# Mutations at a nanobody interface with a DUF4362 protein

The target is a DUF4362 domain-containing protein from Bacillales.

Target sequence: MLLGCQQENETSNPKKIYSTEDVKESDVVDRHGEISNIDIFETFIDHVRSGVKDEIRISVYTTEGDPIFHNLNYDVNKIQYTYDNSQDVYAGTGKGKESTSCSNIESRNTENGVEYYLTECTSEVGNSFYFRVSN

Starting nanobody sequence: QVQLAESGGGLVQPGGSLRLSCSASGGDFKYALMGWYRQAPGKQRELVASIFPVSDTNTNYADSVKGRFTISRDNVEKRVYLEMNNLKPEDTAVYYCNAFYRNGDYWGQGTQVTVSS

Predicted complex (target, then binder):
């Protein structure tokens, strides 16, 4: 059973692009501008504004189909942000997880939607978070 | 202090192509949101294209330029480009490079693009 179980699954699903670490039902997912579970993100924003703890992950796919993970953990005082490009084949020497602590998440209106970014972060890693919610 | 300098503007016939370049100095270019804006006479400045920090997979385009214009960045040389194809008279404007960095906007001086017979 264990000797061949993974090989049989792979032959039946040639288009499977999920990583093993993996997009969860609770993730916000951005596939080249098409966003799933946007209500989870909107709830997170509401919780930050109302001082309620919350944690989300935003999974953003590269052009090559590799996921980049953005973890936001609001603990009422700060937003703990983790950028994870461990799965990005083209990341080179910048591959891995990096974290920072930020004071706020802010937005600006644009012609094509609302763009969200982190402010007052302890390191510039926080600038890796820039998320557009399309109209 | 971030400083931006555009080049590559000029006069071109409808259907033609131009490539704009913007060089950046100061700050940490990798962490800047880079963009191209344009302003036609008597109109407000509008976003043409932007490219998100760090990764080049997240871009934003105005509807009027989708499929014709391509933004790209070179984090080593600290440059951002706008490849403009199939140019139309309504693309005539001053084009400005923009950087959004550490919660501030920085602007270049602009480069004129004129699309005319």
């Amino acid at each position: 059973m264990l000797l061949g179980c993974q090989q049989e699954n792979e032959t039946s699903n040639p288009k499977k692009i999920y990583s093993t670490e993996d997009v969860k039902e609770s993730d916000v997912v951005d596939r080249h501008g098409e966003i799933s579970n946007i209500d989870i993100f909107e709830t997170f924003i509401d919780h930050v504004r109302s001082g309620v703890k919350d944690e989300i992950r935003i999974s953003v796919y590269t052009t090559e189909g590799d996921p980049i993970f953005h973890n936001l953990n609001y603990d009422v005082n700060k937003i703990q942000y983790t950028y994870d490009n461990s799965q990005d084949v083209y990341a080179g020497t910048g591959k891995g997880k990096e974290s920072t602590s930020c004071s706020n998440i802010e937005s600006r209106n644009t012609e094509n939607g609302v763009e969200y970014y982190l402010t007052e972060c302890t390191s510039e890693v926080g600038n890796s978070f820039y998320f557009r919610v399309s109209n | 202090q971030v400083q931006l300098a555009e080049s590559g503007g000029g006069l071109v016939q409808p259907g033609g192509s131009l490539r704009l370049s913007c060089s950046a100095s100061g700050g940490d270019f990798k962490y800047a949101l880079m963009g191209w804006y344009r302003q036609a006479p008597g109109k407000q400045r509008e976003l043409v294209a932007s490219i998100f920090p760090v990764s080049d997979t997240n871009t934003n385009y105005a509807d009027s330029v989708k499929g014709r214009f391509t933004i790209s960045r070179d984090n080593v040389e600290k440059r951002v480009y706008l490849e403009m194809n199939n140019l139309k008279p309504e693309d005539t404007a001053v084009y400005y490079c923009n950087a959004f960095y550490r919660n501030g906007d920085y602007w270049g001086q602009g480069t004129q693009v004129t699309v005319s017979s």

All structures and outcomes here are computed: each verdict rests on the score of a predicted interface, not on an experiment.

## CDR1 and CDR2

The first candidate carries p.Tyr31Phe/p.Val54Pro (numbering is sequential, and residues are the nanobody's unless assigned to the target). Tyr31 lies against the target's helical residues Glu124, Val125 and Asn127, and Val54 against target Ser128. The pair is predicted to be harmful, so the starting design remains the baseline. No reliable binding pose emerges, and the loss of the hydroxyl cannot be separated from the effect of proline.

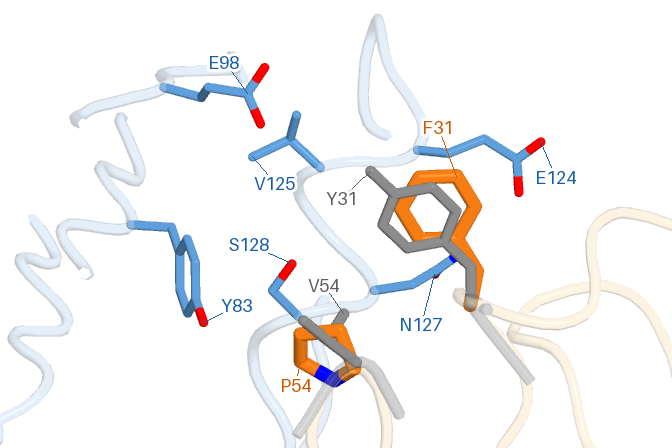
p.Tyr31Phe/p.Val54Pro overlaid on the earlier pose near target Glu124, Val125, Asn127 and Ser128, with old side chains gray, new ones orange and target residues blue. The close-ups each come from a single predicted structure, whose polar contacts are dashed; a bond that most other predictions lack is treated as absent in the text.

The mutation p.Phe52Arg replaces a CDR2 ring that rests on target Tyr130. This candidate is inferior by the score. Its placement is uncertain; the aromatic contact may matter in the starting pose.

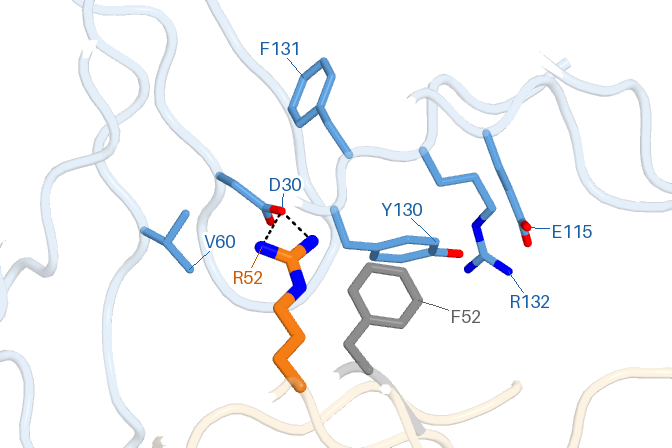
p.Phe52Arg with target Asp30, Tyr130 and Arg132.

In p.Val54Gln/p.Asn58Val, the valine touching target Ser128 changes along with an asparagine that only grazes target Val60. The result is computed to be favorable and becomes the baseline. Gln54 hydrogen-bonds to target Glu98 and Ser128 and leans on target Tyr83, while Val58 covers the target's strand residues Val60 and Thr62. The pose shifts: Pro53 meets target Ser128, and Thr57 gains a backbone-to-backbone hydrogen bond with target Thr63 and contact with target Glu64. Both polar reach and nonpolar packing plausibly contribute, but neither mutation can take sole credit.

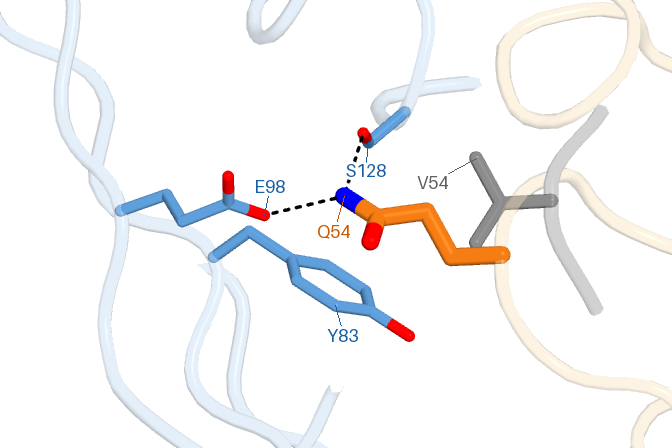
p.Val54Gln with target Tyr83, Glu98 and Ser128.

Next, p.Ser55Arg enlarges a residue in only marginal contact with target Thr62, Ile68, Tyr83 and Asp88. It is expected to hurt. Arg55 forms salt bridges with target Glu64 and Asp88 and touches target Tyr90, and Asn60 gains contact with target Arg132. However, Thr57 loses its backbone pairing with target Thr63 and its contact with target Glu64, which may cost more than the new charge pairs return.

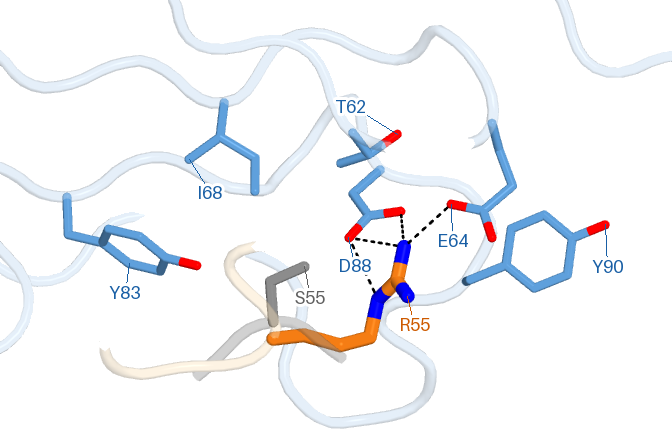
p.Ser55Arg with target Glu64, Asp88 and Tyr90.

In CDR1, p.Leu33Asp alters a leucine seated against target Tyr130. The change is computed to be strongly unfavorable, and the complex cannot be modelled with confidence. A short, charged side chain is probably a poor substitute for a hydrophobic one beside this ring.

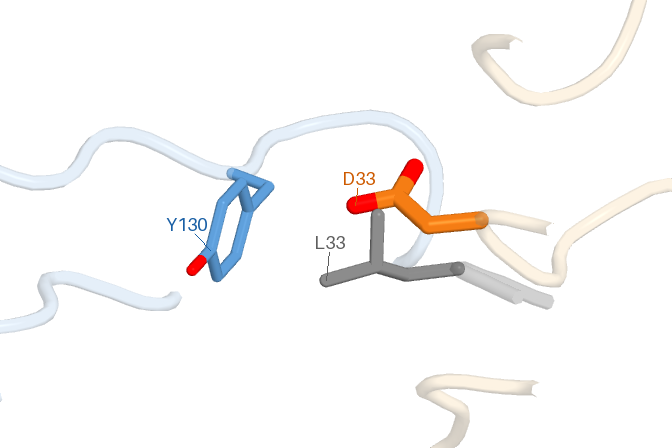
p.Leu33Asp with target Tyr130.

The mutation p.Gln54Thr shortens the side chain that touches target Tyr83 and hydrogen-bonds to target Glu98 and Ser128. This candidate is predicted to bind much more weakly. It has no dependable pose, but threonine is likely too short to reach the same partners.

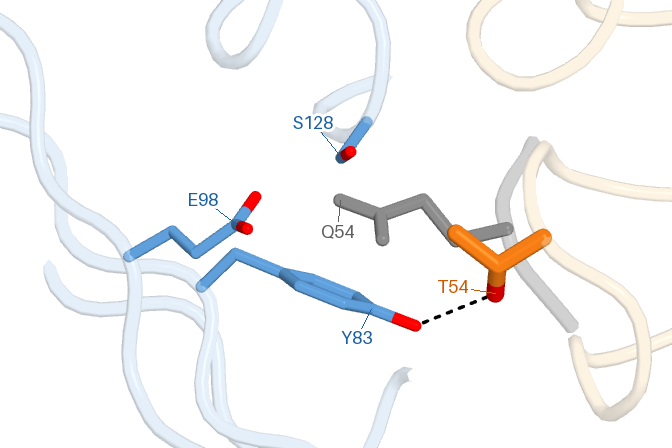
p.Gln54Thr with target Tyr83, Glu98 and Ser128.

## CDR3 at the target helix

With p.Arg102Ala, the nanobody gives up a salt bridge to target Glu124. The candidate is far inferior by the score and lacks a well-defined binding mode. The positive charge may help hold CDR3 against this acidic residue.

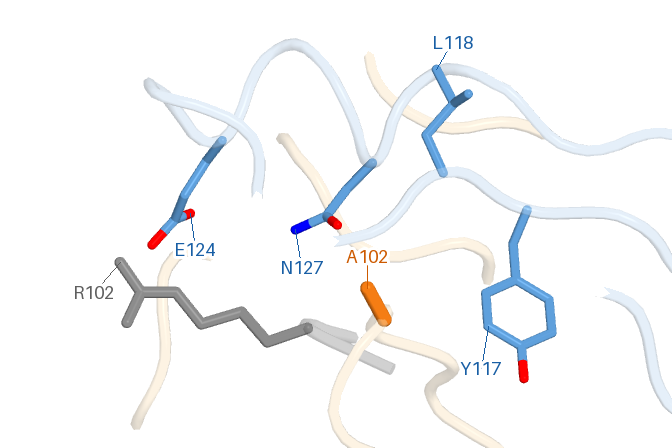
p.Arg102Ala with target Tyr117, Glu124 and Asn127.

## The CDR2 contact surface

The mutation p.Val58Ile adds a carbon to the side chain covering target Val60 and Thr62. It is predicted to be harmful. Ile58 keeps those neighbors and also reaches target Ile68, so the contacts do not explain the decline.

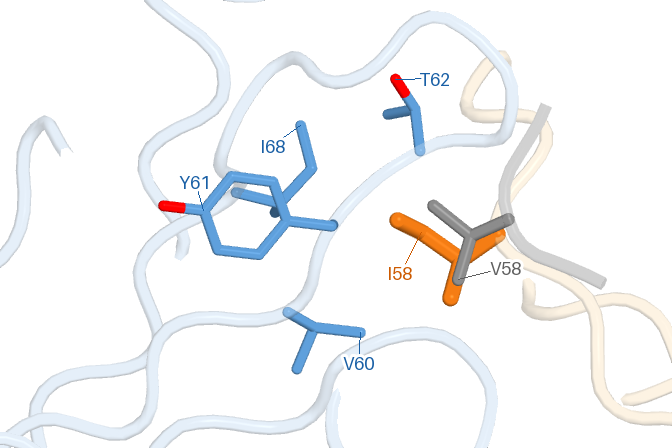
p.Val58Ile with target Val60, Thr62 and Ile68.

In p.Gln54Glu, a carboxylate replaces the amide that bonds to target Glu98 and Ser128. This is expected to hurt greatly, and no trustworthy pose results. Glutamate has the length of glutamine, but its charged side chain cannot donate a hydrogen bond and probably repels target Glu98.

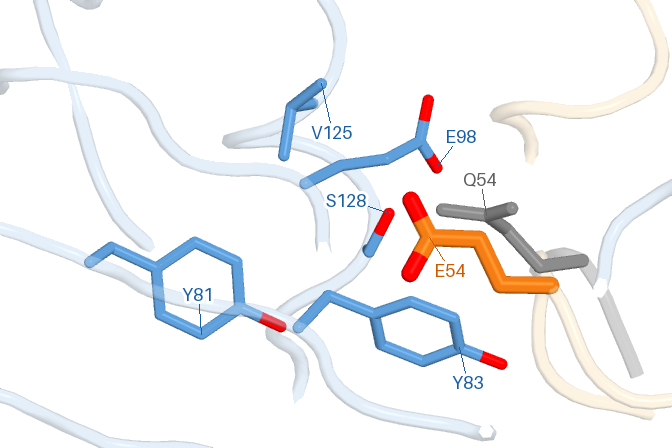
p.Gln54Glu overlaid on the earlier pose near target Tyr83, Glu98 and Ser128.

The next candidate applies p.Phe52Arg to the baseline containing Gln54 and Val58, where Phe52 only brushes target Tyr130. It is superior by the score and is carried forward. Arg52 forms a salt bridge with target Asp30, lies along target Tyr130 and hydrogen-bonds to that residue's backbone, although Phe100 loses contact with the same tyrosine. The contrast with the starting design suggests that the shifted pose leaves less aromatic packing to lose and places arginine near suitable partners.

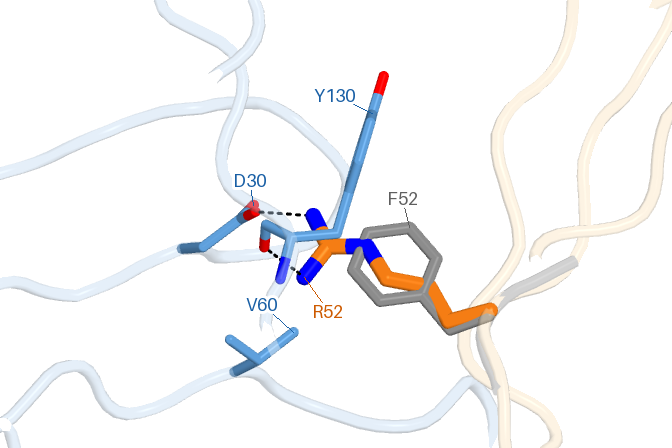
p.Phe52Arg with target Asp30, Val60 and Tyr130.

The pair p.Asp56Pro/p.Thr57Leu changes an aspartate that skims target Thr62 and a threonine whose backbone bonds to target Thr63. Together they are predicted to be very harmful, leaving the nanobody's position unresolved. Proline may distort the loop or leucine may crowd it; this candidate cannot distinguish the two.

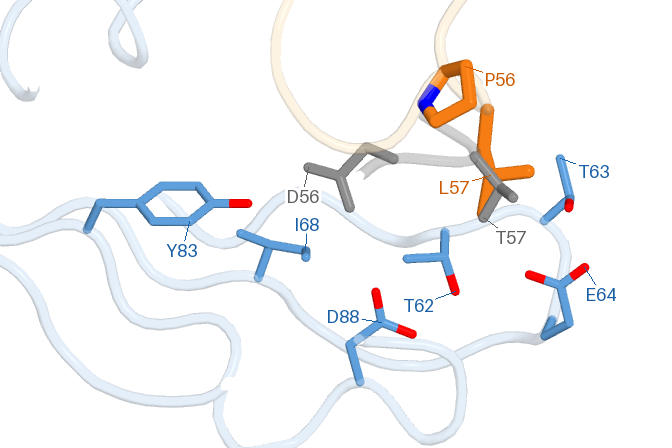
p.Asp56Pro/p.Thr57Leu with target Thr62, Thr63 and Glu64.

## Charge pairs in CDR3 and CDR2

On the Arg52 baseline, p.Arg102Ala again removes the salt bridge to target Glu124. It is computed to be unfavorable, though less severely than before. Ala102 makes no stable contact with the target, consistent with the charge pair contributing in both backgrounds.

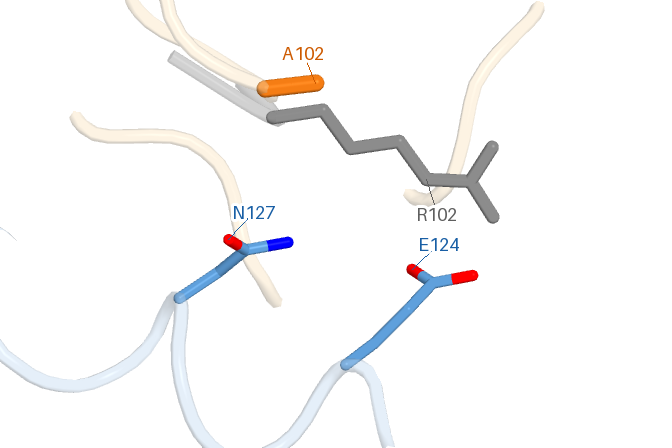
p.Arg102Ala with target Glu124 and Asn127.

The mutation p.Arg52Asn shortens the residue that pairs with target Asp30 and engages target Tyr130. The candidate is predicted to bind more tightly and becomes the baseline. Asn52 retains only the hydrogen bond to the backbone of target Tyr130, while Phe100 regains that tyrosine and Asn60 settles against target Arg132. The salt bridge thus appears dispensable, and a compact amide may supply the hydrogen bond while leaving its neighbors room to pack.

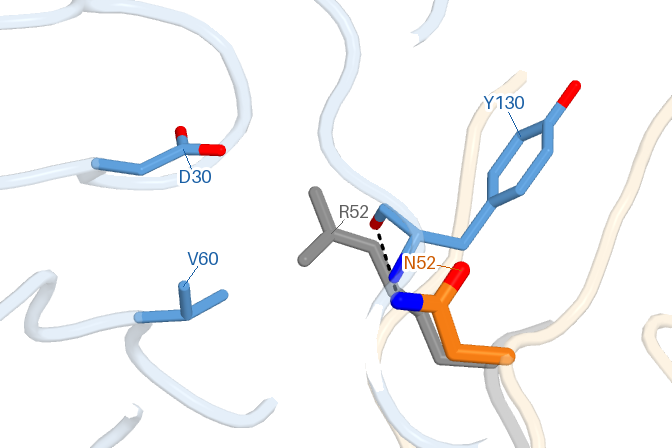
p.Arg52Asn with target Asp30, Val60 and Tyr130.

## CDR3 across the helix and strands

In p.Tyr101Gly, the side chain removed both presses on target Glu124 and hydrogen-bonds to it. Much weaker binding is predicted, with no convincing arrangement of the complex. Lost contacts and a more flexible loop are both plausible causes.

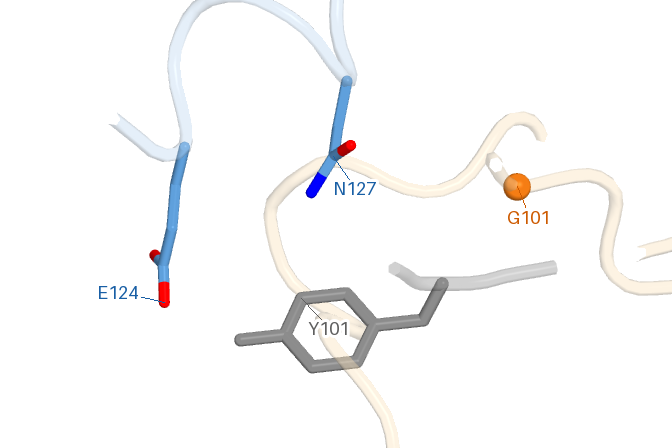
p.Tyr101Gly with target Glu124 and Asn127.

The mutation p.Asp105Tyr puts an aromatic ring in place of the carboxylate paired with target Arg108. By the score, it is far inferior. The pose is too uncertain to interpret, but a bulky neutral residue presumably cannot replace the salt bridge.

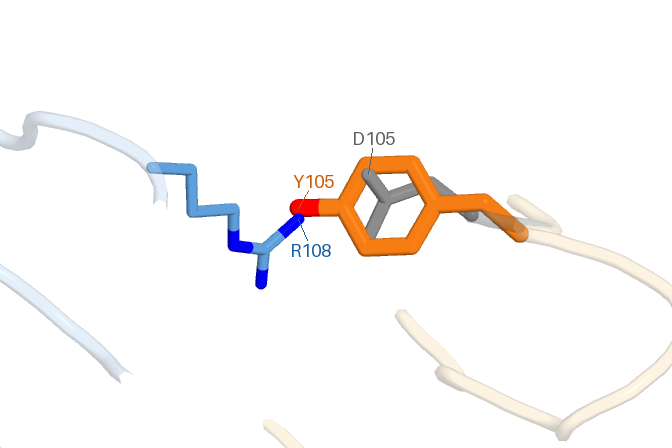
p.Asp105Tyr overlaid on the earlier pose near target Arg108.

Nearby, p.Asn103His changes a residue resting on target Tyr117. It is expected to hurt. His103 keeps that contact and adds target Thr119, so the contacts offer no clear reason for the result.

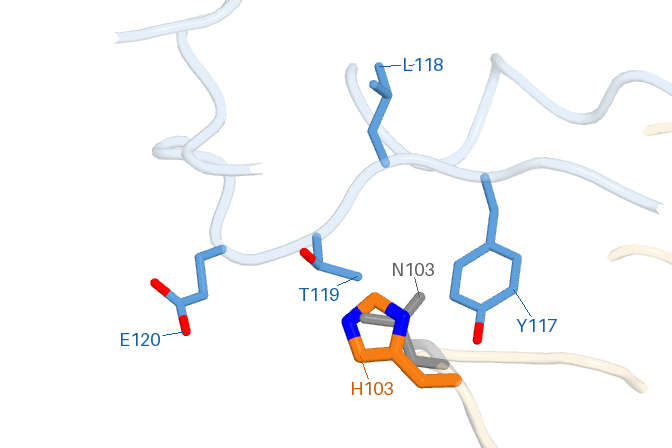
p.Asn103His with target Tyr117 and Thr119.

The pair p.Tyr101Phe/p.Asn103Pro alters the tyrosine bonded to target Glu124 and the asparagine against target Tyr117. The combination is computed to be highly unfavorable. Phe101 only grazes target Asn127, and Pro103 has no persistent partner. Arg102 also loses its salt bridge to target Glu124, and Asn60 its contact with target Arg132. The missing hydroxyl, a proline-induced change in loop shape, or both could be responsible.

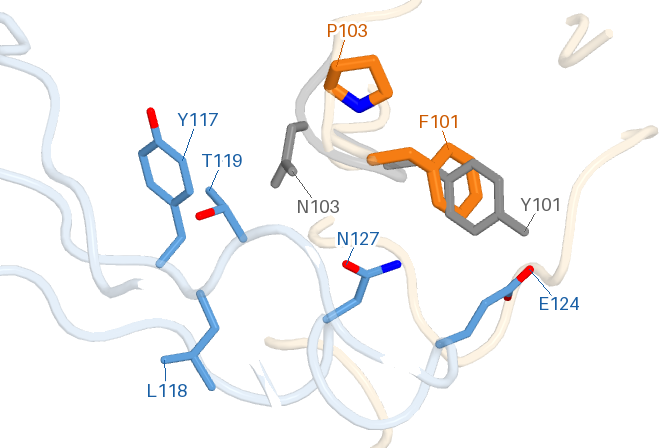
p.Tyr101Phe/p.Asn103Pro with target Tyr117, Glu124 and Asn127.

## The whole interface

The best design carries p.Phe52Asn/p.Val54Gln/p.Asn58Val. It is far superior to the starting nanobody by the score, and its interface is predicted with moderate confidence.

Final nanobody sequence: QVQLAESGGGLVQPGGSLRLSCSASGGDFKYALMGWYRQAPGKQRELVASINPQSDTVTNYADSVKGRFTISRDNVEKRVYLEMNNLKPEDTAVYYCNAFYRNGDYWGQGTQVTVSS

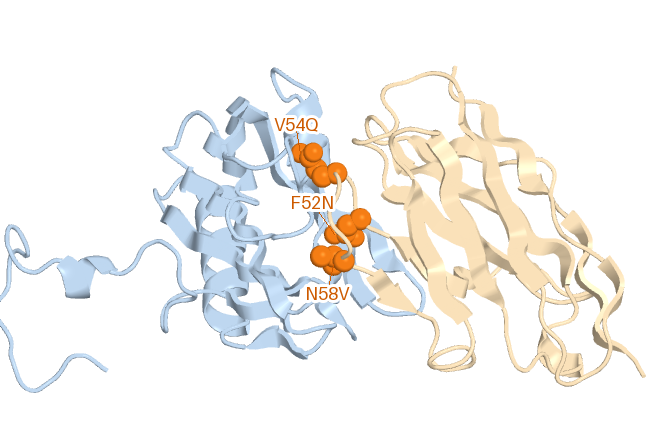
The final complex, with the target pale blue, the nanobody pale orange and side chains that differ from the start as orange spheres.

In CDR2, the predictions favor a compact asparagine at 52 that bonds to the backbone of target Tyr130, a longer neutral glutamine at 54 that reaches target Glu98 and Ser128, and a small hydrophobic valine at 58 over target Val60 and Thr62. They also appear to favor keeping the Thr57 backbone bonded to target Thr63.

Elsewhere, they favor the existing side chains. Hydrophobic Leu33 and Phe100 meet target Tyr130, aromatic Tyr31 and Tyr101 join positive Arg102 around target Glu124, and negative Asp105 pairs with target Arg108.

The predictions disfavor acidic residues at 33 and 54, threonine at 54, stripping the side chains at 101 or 102, and tyrosine at 105. Every candidate that introduces proline is inferior, although each also carries another mutation. Larger residues at 55, 58 and 103 gain contacts yet are predicted to bind more weakly, so a new contact is best judged by how the whole interface accommodates it.